Our target was a CsgH-like domain-containing protein from Rhodopseudomonas, with this sequence: MVADQAPPALHCEVDANVNGDHVTLRGLITAVRGGAGSYTLMVKKSGASGTSTIKQAGGFNTQADQSVSVGSVVLDYQNGTRYTAELDVSFEGAVFKCDLAPRSLK

We started from this 70-residue minibinder: MLLKEIPFYGDKAELIIKVKGVTFKFVKDSKTNEVTLYVKSDKPFNPGDLKTVYEFDKNDKLIRIKIYEN

Folding the sequences together gives this model.
Amino acid sequence: MVADQAPPALHCEVDANVNGDHVTLRGLITAVRGGAGSYTLMVKKSGASGTSTIKQAGGFNTQADQSVSVGSVVLDYQNGTRYTAELDVSFEGAVFKCDLAPRSLK
Amino acid sequence: MLLKEIPFYGDKAELIIKVKGVTFKFVKDSKTNEVTLYVKSDKPFNPGDLKTVYEFDKNDKLIRIKIYEN
């Protein structure tokens, strides 16, 4: 079944949702097998007033094919402010690097 | 539900708090204006159950952190 085209062991992305004057950024992780891992979510905010970097790191546990949300980071959101994000995930001895989903912010 | 509200003024380099068995360690690098939160738990927990709000002044300096539980 999976021998010829094994799916990646883990998929991840960063989701961003704007709610009024705030943006919520979170990592989304789906792993093929259950287990424990670690994540680092890094968010850069660049606006007229300056630049800030927020990192959140910790552990997570998941079950096979279950989506897990990590690193819920909330920042102020203003016109002219730019946000970039990346999510690094360590799981089963491998590192997965994921970016902000294309549809999250304009 | 608001679990903790933490003033984070000035040049504080590190702040450690523990709430309901979860340890929050905030580290600030004053050269890069980078703030890192390390979350560790004595027991399994779902990190998606937590929301961390970072509030800044007009000069983009961190002044307050709020931690919520869903």

The site was mostly exposed beta strand. Binder strand 4 paired its backbone with target Thr53, Lys55 and Ala57, while strand 5 paired with target Ser72 and Val74. Between those target segments, Ile54, Val73 and Leu75 offered a hydrophobic patch. All structures and outcomes here were computed, with a model's prediction rather than an experiment deciding each verdict.

The first mutant, T36I+V39I, outperformed the starting design in silico. Both substitutions sat on strand 4. Ile36 rested against target Lys55, as threonine had, while Ile39 kept its backbone hydrogen bond to target Ala57 and also reached target Gln56. Isoleucine suits strands and offers more nonpolar surface, which may have helped at either position. This became the current lead.

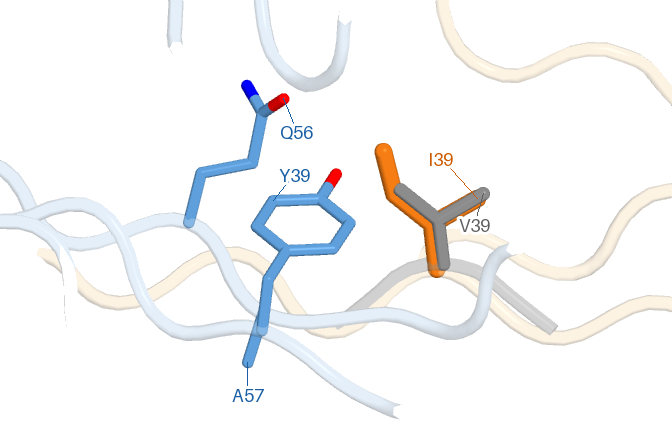
V39I beside target Tyr39, Gln56 and Ala57, with the old side chain gray, the new one orange and the target blue. Dashes in these pictures mark polar contacts in a single prediction; the discussion ignores those that don't recur across predictions.

Y38F+N59Y made no appreciable difference, so the lead stayed. On strand 4, Phe38 only grazed target Ala57, where tyrosine had packed against it. Loop residue 59 remained marginal to target Ser49. Neither original side chain seemed essential.

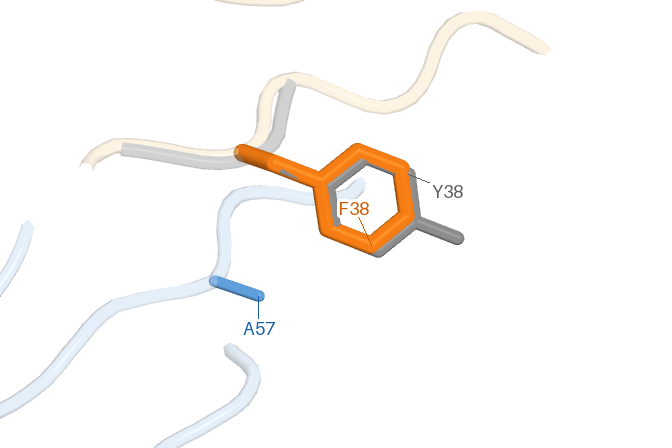
Y38F beside target Ala57.

E34Q+Y54L was predicted to bind far more weakly and was dropped. On strand 4, neutral Gln34 lost the salt bridge that glutamate had made with target Lys55 and hardly reached target Thr53. On strand 5, Leu54 still met target Ile54, Val73 and Leu75, but without tyrosine's broad ring. Either the lost charge or the smaller side chain could have been responsible.

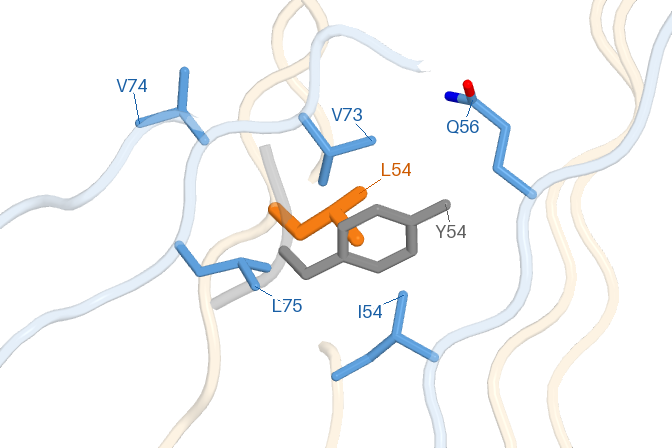
Y54L among target Ile54, Gln56, Val73, Val74 and Leu75.

Y54F+F56Y underperformed by a wide margin in silico. In effect, it moved a hydroxyl along strand 5. Phe54 retained the tyrosine's contacts, but Tyr56 lost target Lys45 and Leu75, keeping Ser52 and Ile54. Binder Asn33 also lost hydrogen bonds to the target backbone. A polar tip may have fitted poorly at 56, though its removal from 54 could equally have mattered.

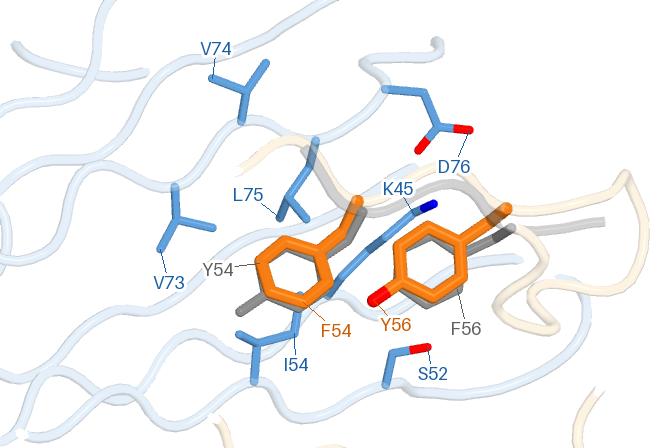
Y54F+F56Y near target Lys45, Ser52, Ile54 and Leu75.

With L37T+Y38R+L50S+T52L, the prediction was about level, and we kept the lead. Thr37 and Leu52 preserved the backbone pairing of strands 4 and 5, while Arg38 and Ser50 merely brushed target Ala57 and Ser72. Backbone hydrogen bonds do not require a particular side chain, which probably explained this tolerance.

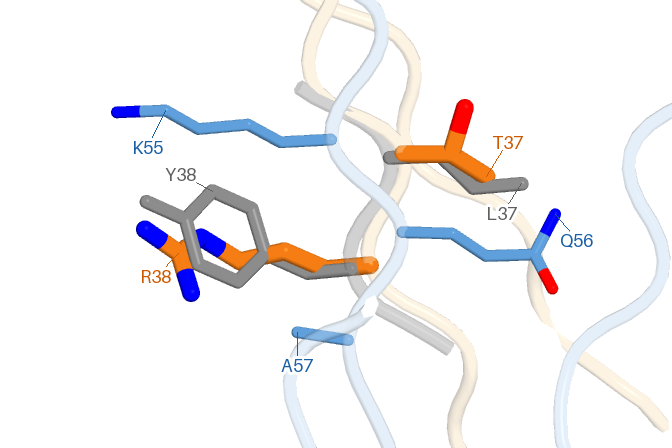
L37T+Y38R along target Lys55, Gln56 and Ala57.

V22I+Y38I+P47V was predicted to bind more tightly and took over as the current lead. In the loop before strand 5, Pro47 had contacted target Phe60 and Val70; valine contacted target Tyr39 and Val70 instead. Ile38 had little contact with target Ala57, and residue 22 on strand 3 stayed off the interface. A branched hydrophobic side chain, free of proline's backbone constraint, plausibly suited that nonpolar corner, but its effect was not isolated.

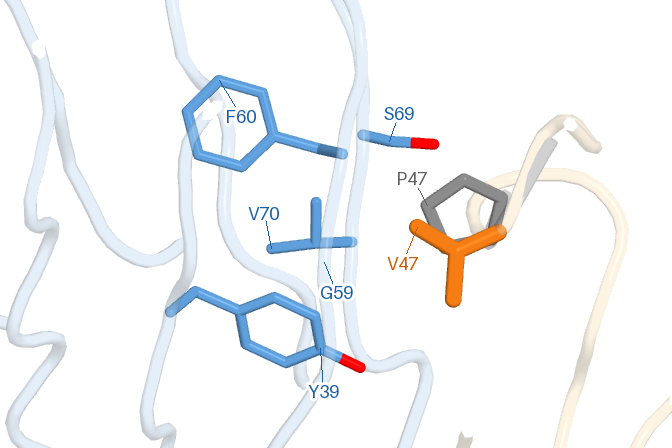
P47V near target Tyr39, Phe60 and Val70.

Next, D11E+K28F+K51E+I65L outperformed the lead in silico and replaced it. Only residue 51, on strand 5, touched the target: lysine had lain against Ser72 and Val74, and glutamate kept just Val74. Its neighbor, binder Thr52, gained hydrogen bonds to target Gln56 and the Ser72 backbone. The charge reversal may have helped this strand settle, or the remote substitutions may have acted through the fold.

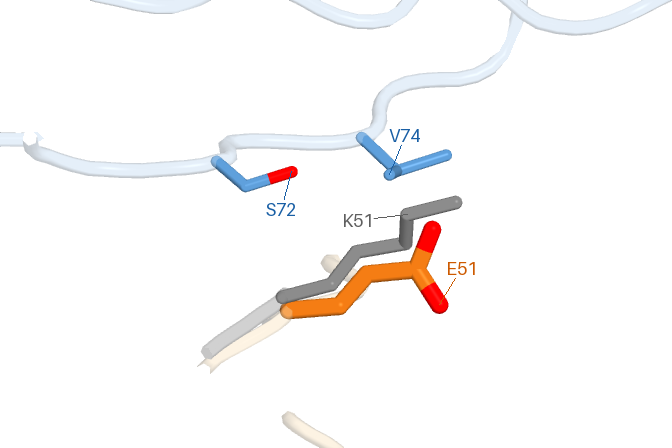
K51E beside target Ser72 and Val74.

For L37Q+T52I+Y54F, predicted binding was much weaker, and the lead stood. Gln37 added a hydrogen bond to target Gln56, while Ile52, lacking threonine's hydroxyl, lost one to the same residue. Phe54 again kept its hydrophobic partners. Since leucine had been tolerated at 52 in an earlier lead, suspicion fell on the recurring loss of Tyr54.

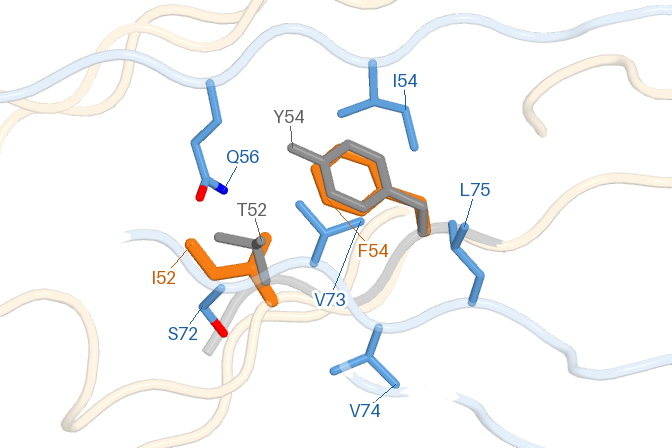
Y54F+T52I near target Ile54, Gln56, Ser72, Val73 and Leu75.

Y9D+G10A left the prediction essentially unchanged and was not kept. Both residues lay in a binder loop with no consistent target contact before or after, so a new charge and methyl group had little to act on.

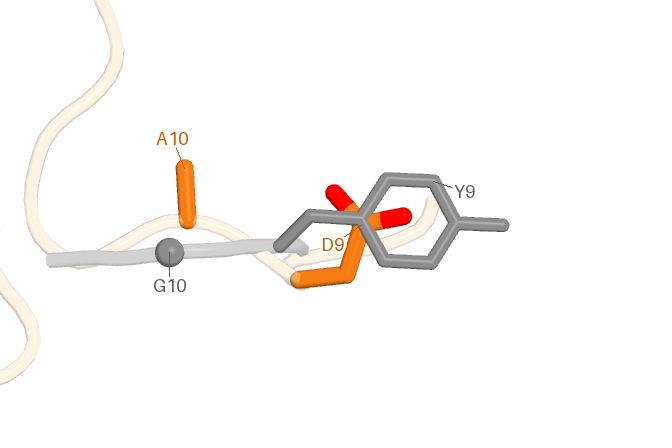
Y9D+G10A, with no target residue close enough to draw.

E34D+L37R fell far below the lead in silico. Glu34 had rested on target Thr53, and Leu37 on target Gln56 while pairing with Lys55 and Ala57. The mutant had no reliable docked structure, so its contacts could not be read. Aspartate generally favors strands less than glutamate, and arginine would have brought positive charge near target Lys55; either might have unsettled strand 4.

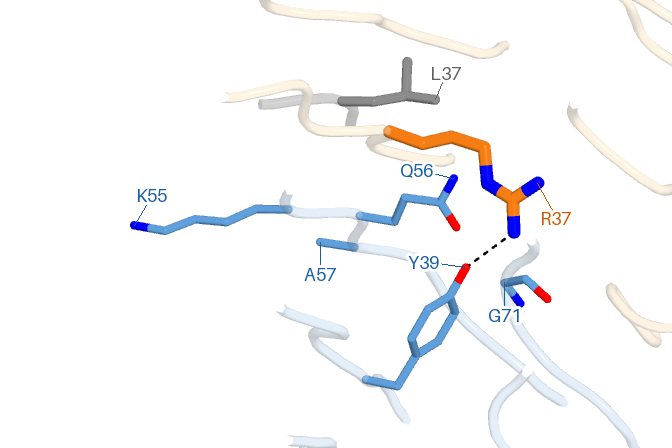
L37R near target Tyr39, Lys55, Gln56 and Ala57.

L37F+E51D was predicted to bind more weakly, so it too was set aside. Phe37 preserved leucine's contacts. Asp51 left target Val74 and formed a salt bridge with target Arg26 and a hydrogen bond to Ser72. Those polar gains were not enough, perhaps because aspartate weakened the strand or the phenyl ring fitted less comfortably.

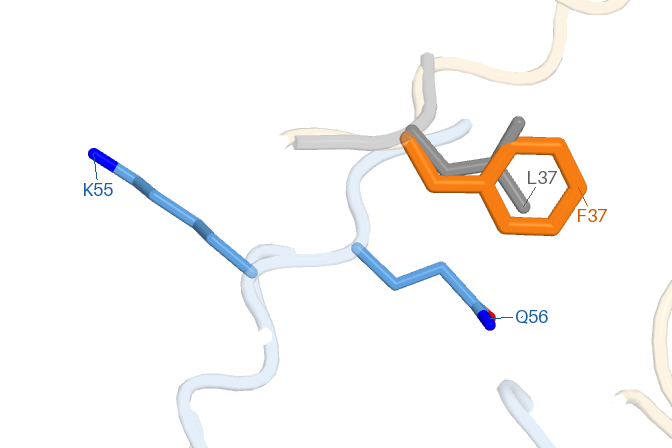
L37F beside target Lys55 and Gln56.

P7E+I17F came out about even, leaving the lead in place. These positions, on strands 1 and 2, had no lasting contact with the target. Binder Phe56 exchanged target Lys45 and Leu75 for Ile54, with no evident net benefit.

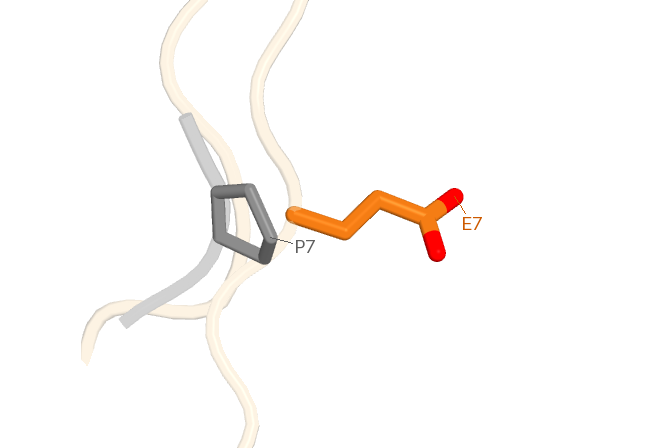
P7E, with no target residue close enough to draw.

F26L+V27I outperformed the lead in silico and was carried forward. Neither strand 3 residue engaged the target before or after, but binder Leu62 gained packing against target Ile54. Repacking within the binder may have positioned that loop better, although the contacts gave no direct explanation.

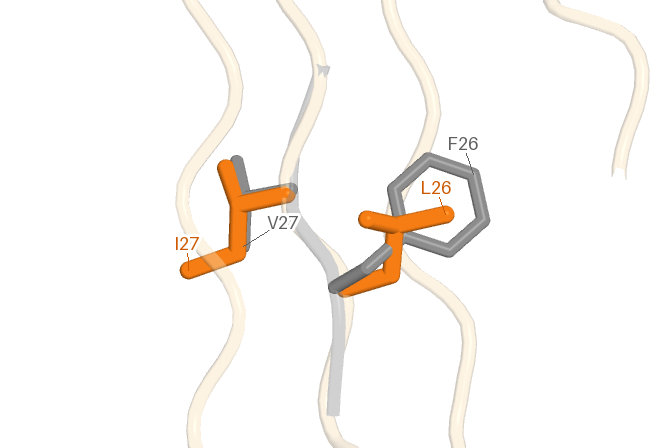
F26L+V27I, with no target residue close enough to draw.

V47A+E51K underperformed this new lead in silico. Ala47 still touched target Tyr39 but no longer reached Val70, while Lys51 contacted target Val74 as glutamate had. Shrinking the hydrophobic side chain or restoring the positive charge could each have undone part of an earlier gain, and we kept valine and glutamate.

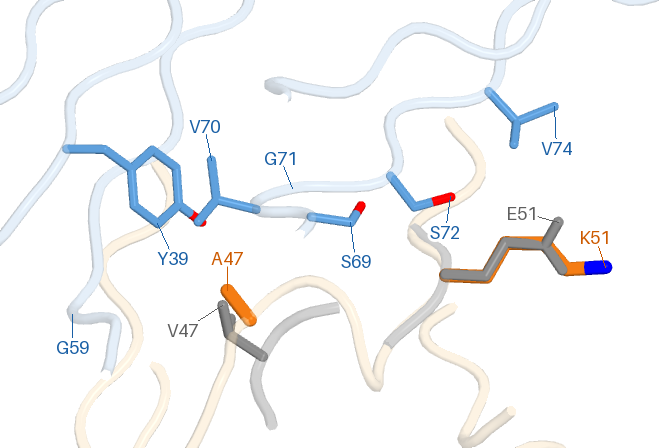
V47A+E51K near target Tyr39, Val70, Ser72 and Val74.

V35I+Y54F was predicted to bind far more weakly than the lead. Ile35 kept valine's strand 4 pairing and its contact with target Ile54, and Phe54 kept tyrosine's partners. Elsewhere, binder Leu62 lost target Ser52 and Ile54, and binder Glu34 lost Thr53. Another large drop involving Y54F suggested that the hydroxyl mattered, though no hydrogen bond from it was seen.

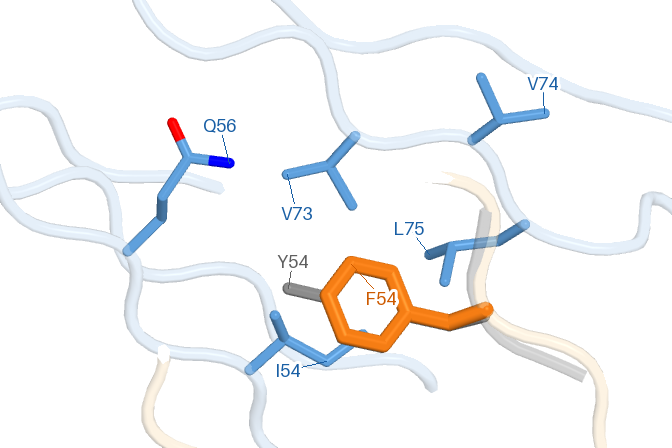
Y54F among target Ile54, Gln56, Val73, Val74 and Leu75.

I36A+Y54M+N59T also underperformed heavily in silico. Ala36 largely withdrew from target Lys55, and Met54 held target Ile54 but lost Val73 and Leu75. Thr59 stayed at the fringe of target Ser49. Trading branched and aromatic side chains for smaller or more flexible ones probably left the surface poorly covered.

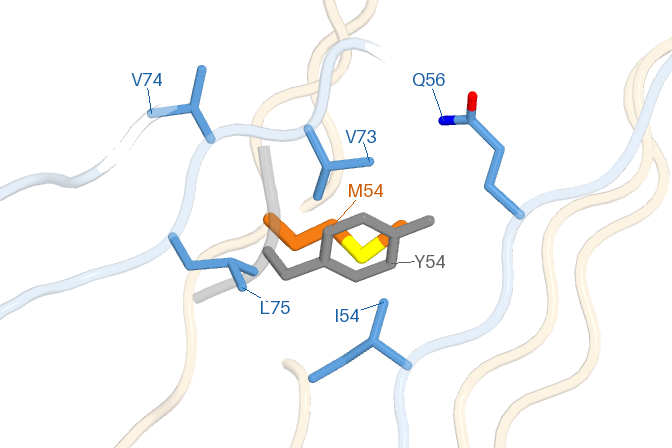
Y54M among target Ile54, Gln56, Val73, Val74 and Leu75.

For E34L+Y54K, the computed outcome was far poorer, and the lead was retained. No trustworthy binding geometry emerged. Leucine removed an acidic group beside target Thr53, while lysine replaced the ring that had covered the hydrophobic patch. Burying a charge there would be costly, which made the lysine a plausible cause.

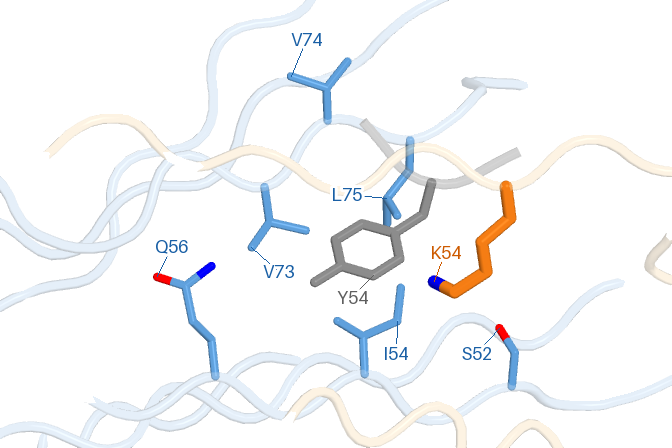
Y54K laid onto the earlier design's pose, near target Ile54, Val73 and Leu75.

The best design overall was the one completed by F26L+V27I, which also carried T36I+V39I, V22I+Y38I+P47V and D11E+K28F+K51E+I65L. It far outperformed the start in silico, with a confidently predicted interface.

Its sequence was: MLLKEIPFYGEKAELIIKVKGITFKLIFDSKTNEVILIIKSDKPFNVGDLETVYEFDKNDKLIRLKIYEN

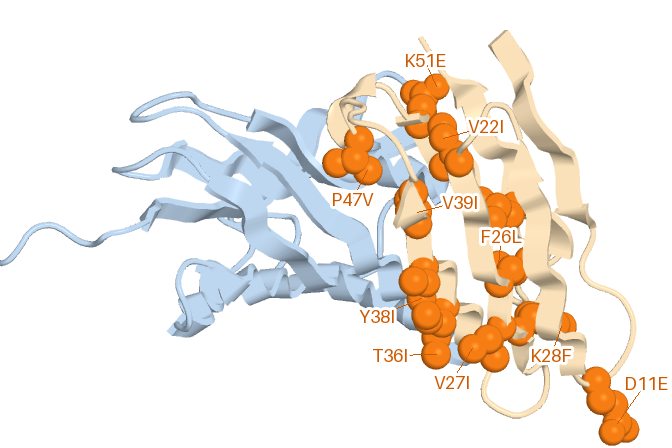
The final complex, with the target pale blue, the binder pale orange and side chains that differ from the start as orange spheres.

So what did this target want? The predictions favored backbone pairing along both exposed edges, from binder residues 33, 35, 37 and 39 on one side and 48, 52 and 54 on the other. Above all, they favored binder Tyr54 over target Ile54, Val73 and Leu75. Every mutant that replaced it, even with phenylalanine, fared far worse, although each carried other substitutions.

Around that tyrosine, the predictions favored hydrophobic binder side chains: Val35 and Leu62 against target Ile54, Ile36 against Lys55, Ile39 against Gln56, Val47 against Tyr39 and Val70, and Phe56 against Lys45 and Leu75. The preferred polar residues were binder Glu34, Glu51 and Thr52, the last hydrogen bonding to target Gln56. Positions 38 and 59 appeared permissive, and changes behind the interface were worth exploring.

With the caution that substitutions always came in groups, the predictions argued against replacing Tyr54 or Glu34, trimming 36 or 47 to alanine, putting arginine, glutamine or phenylalanine at 37, or using aspartate or lysine at 51.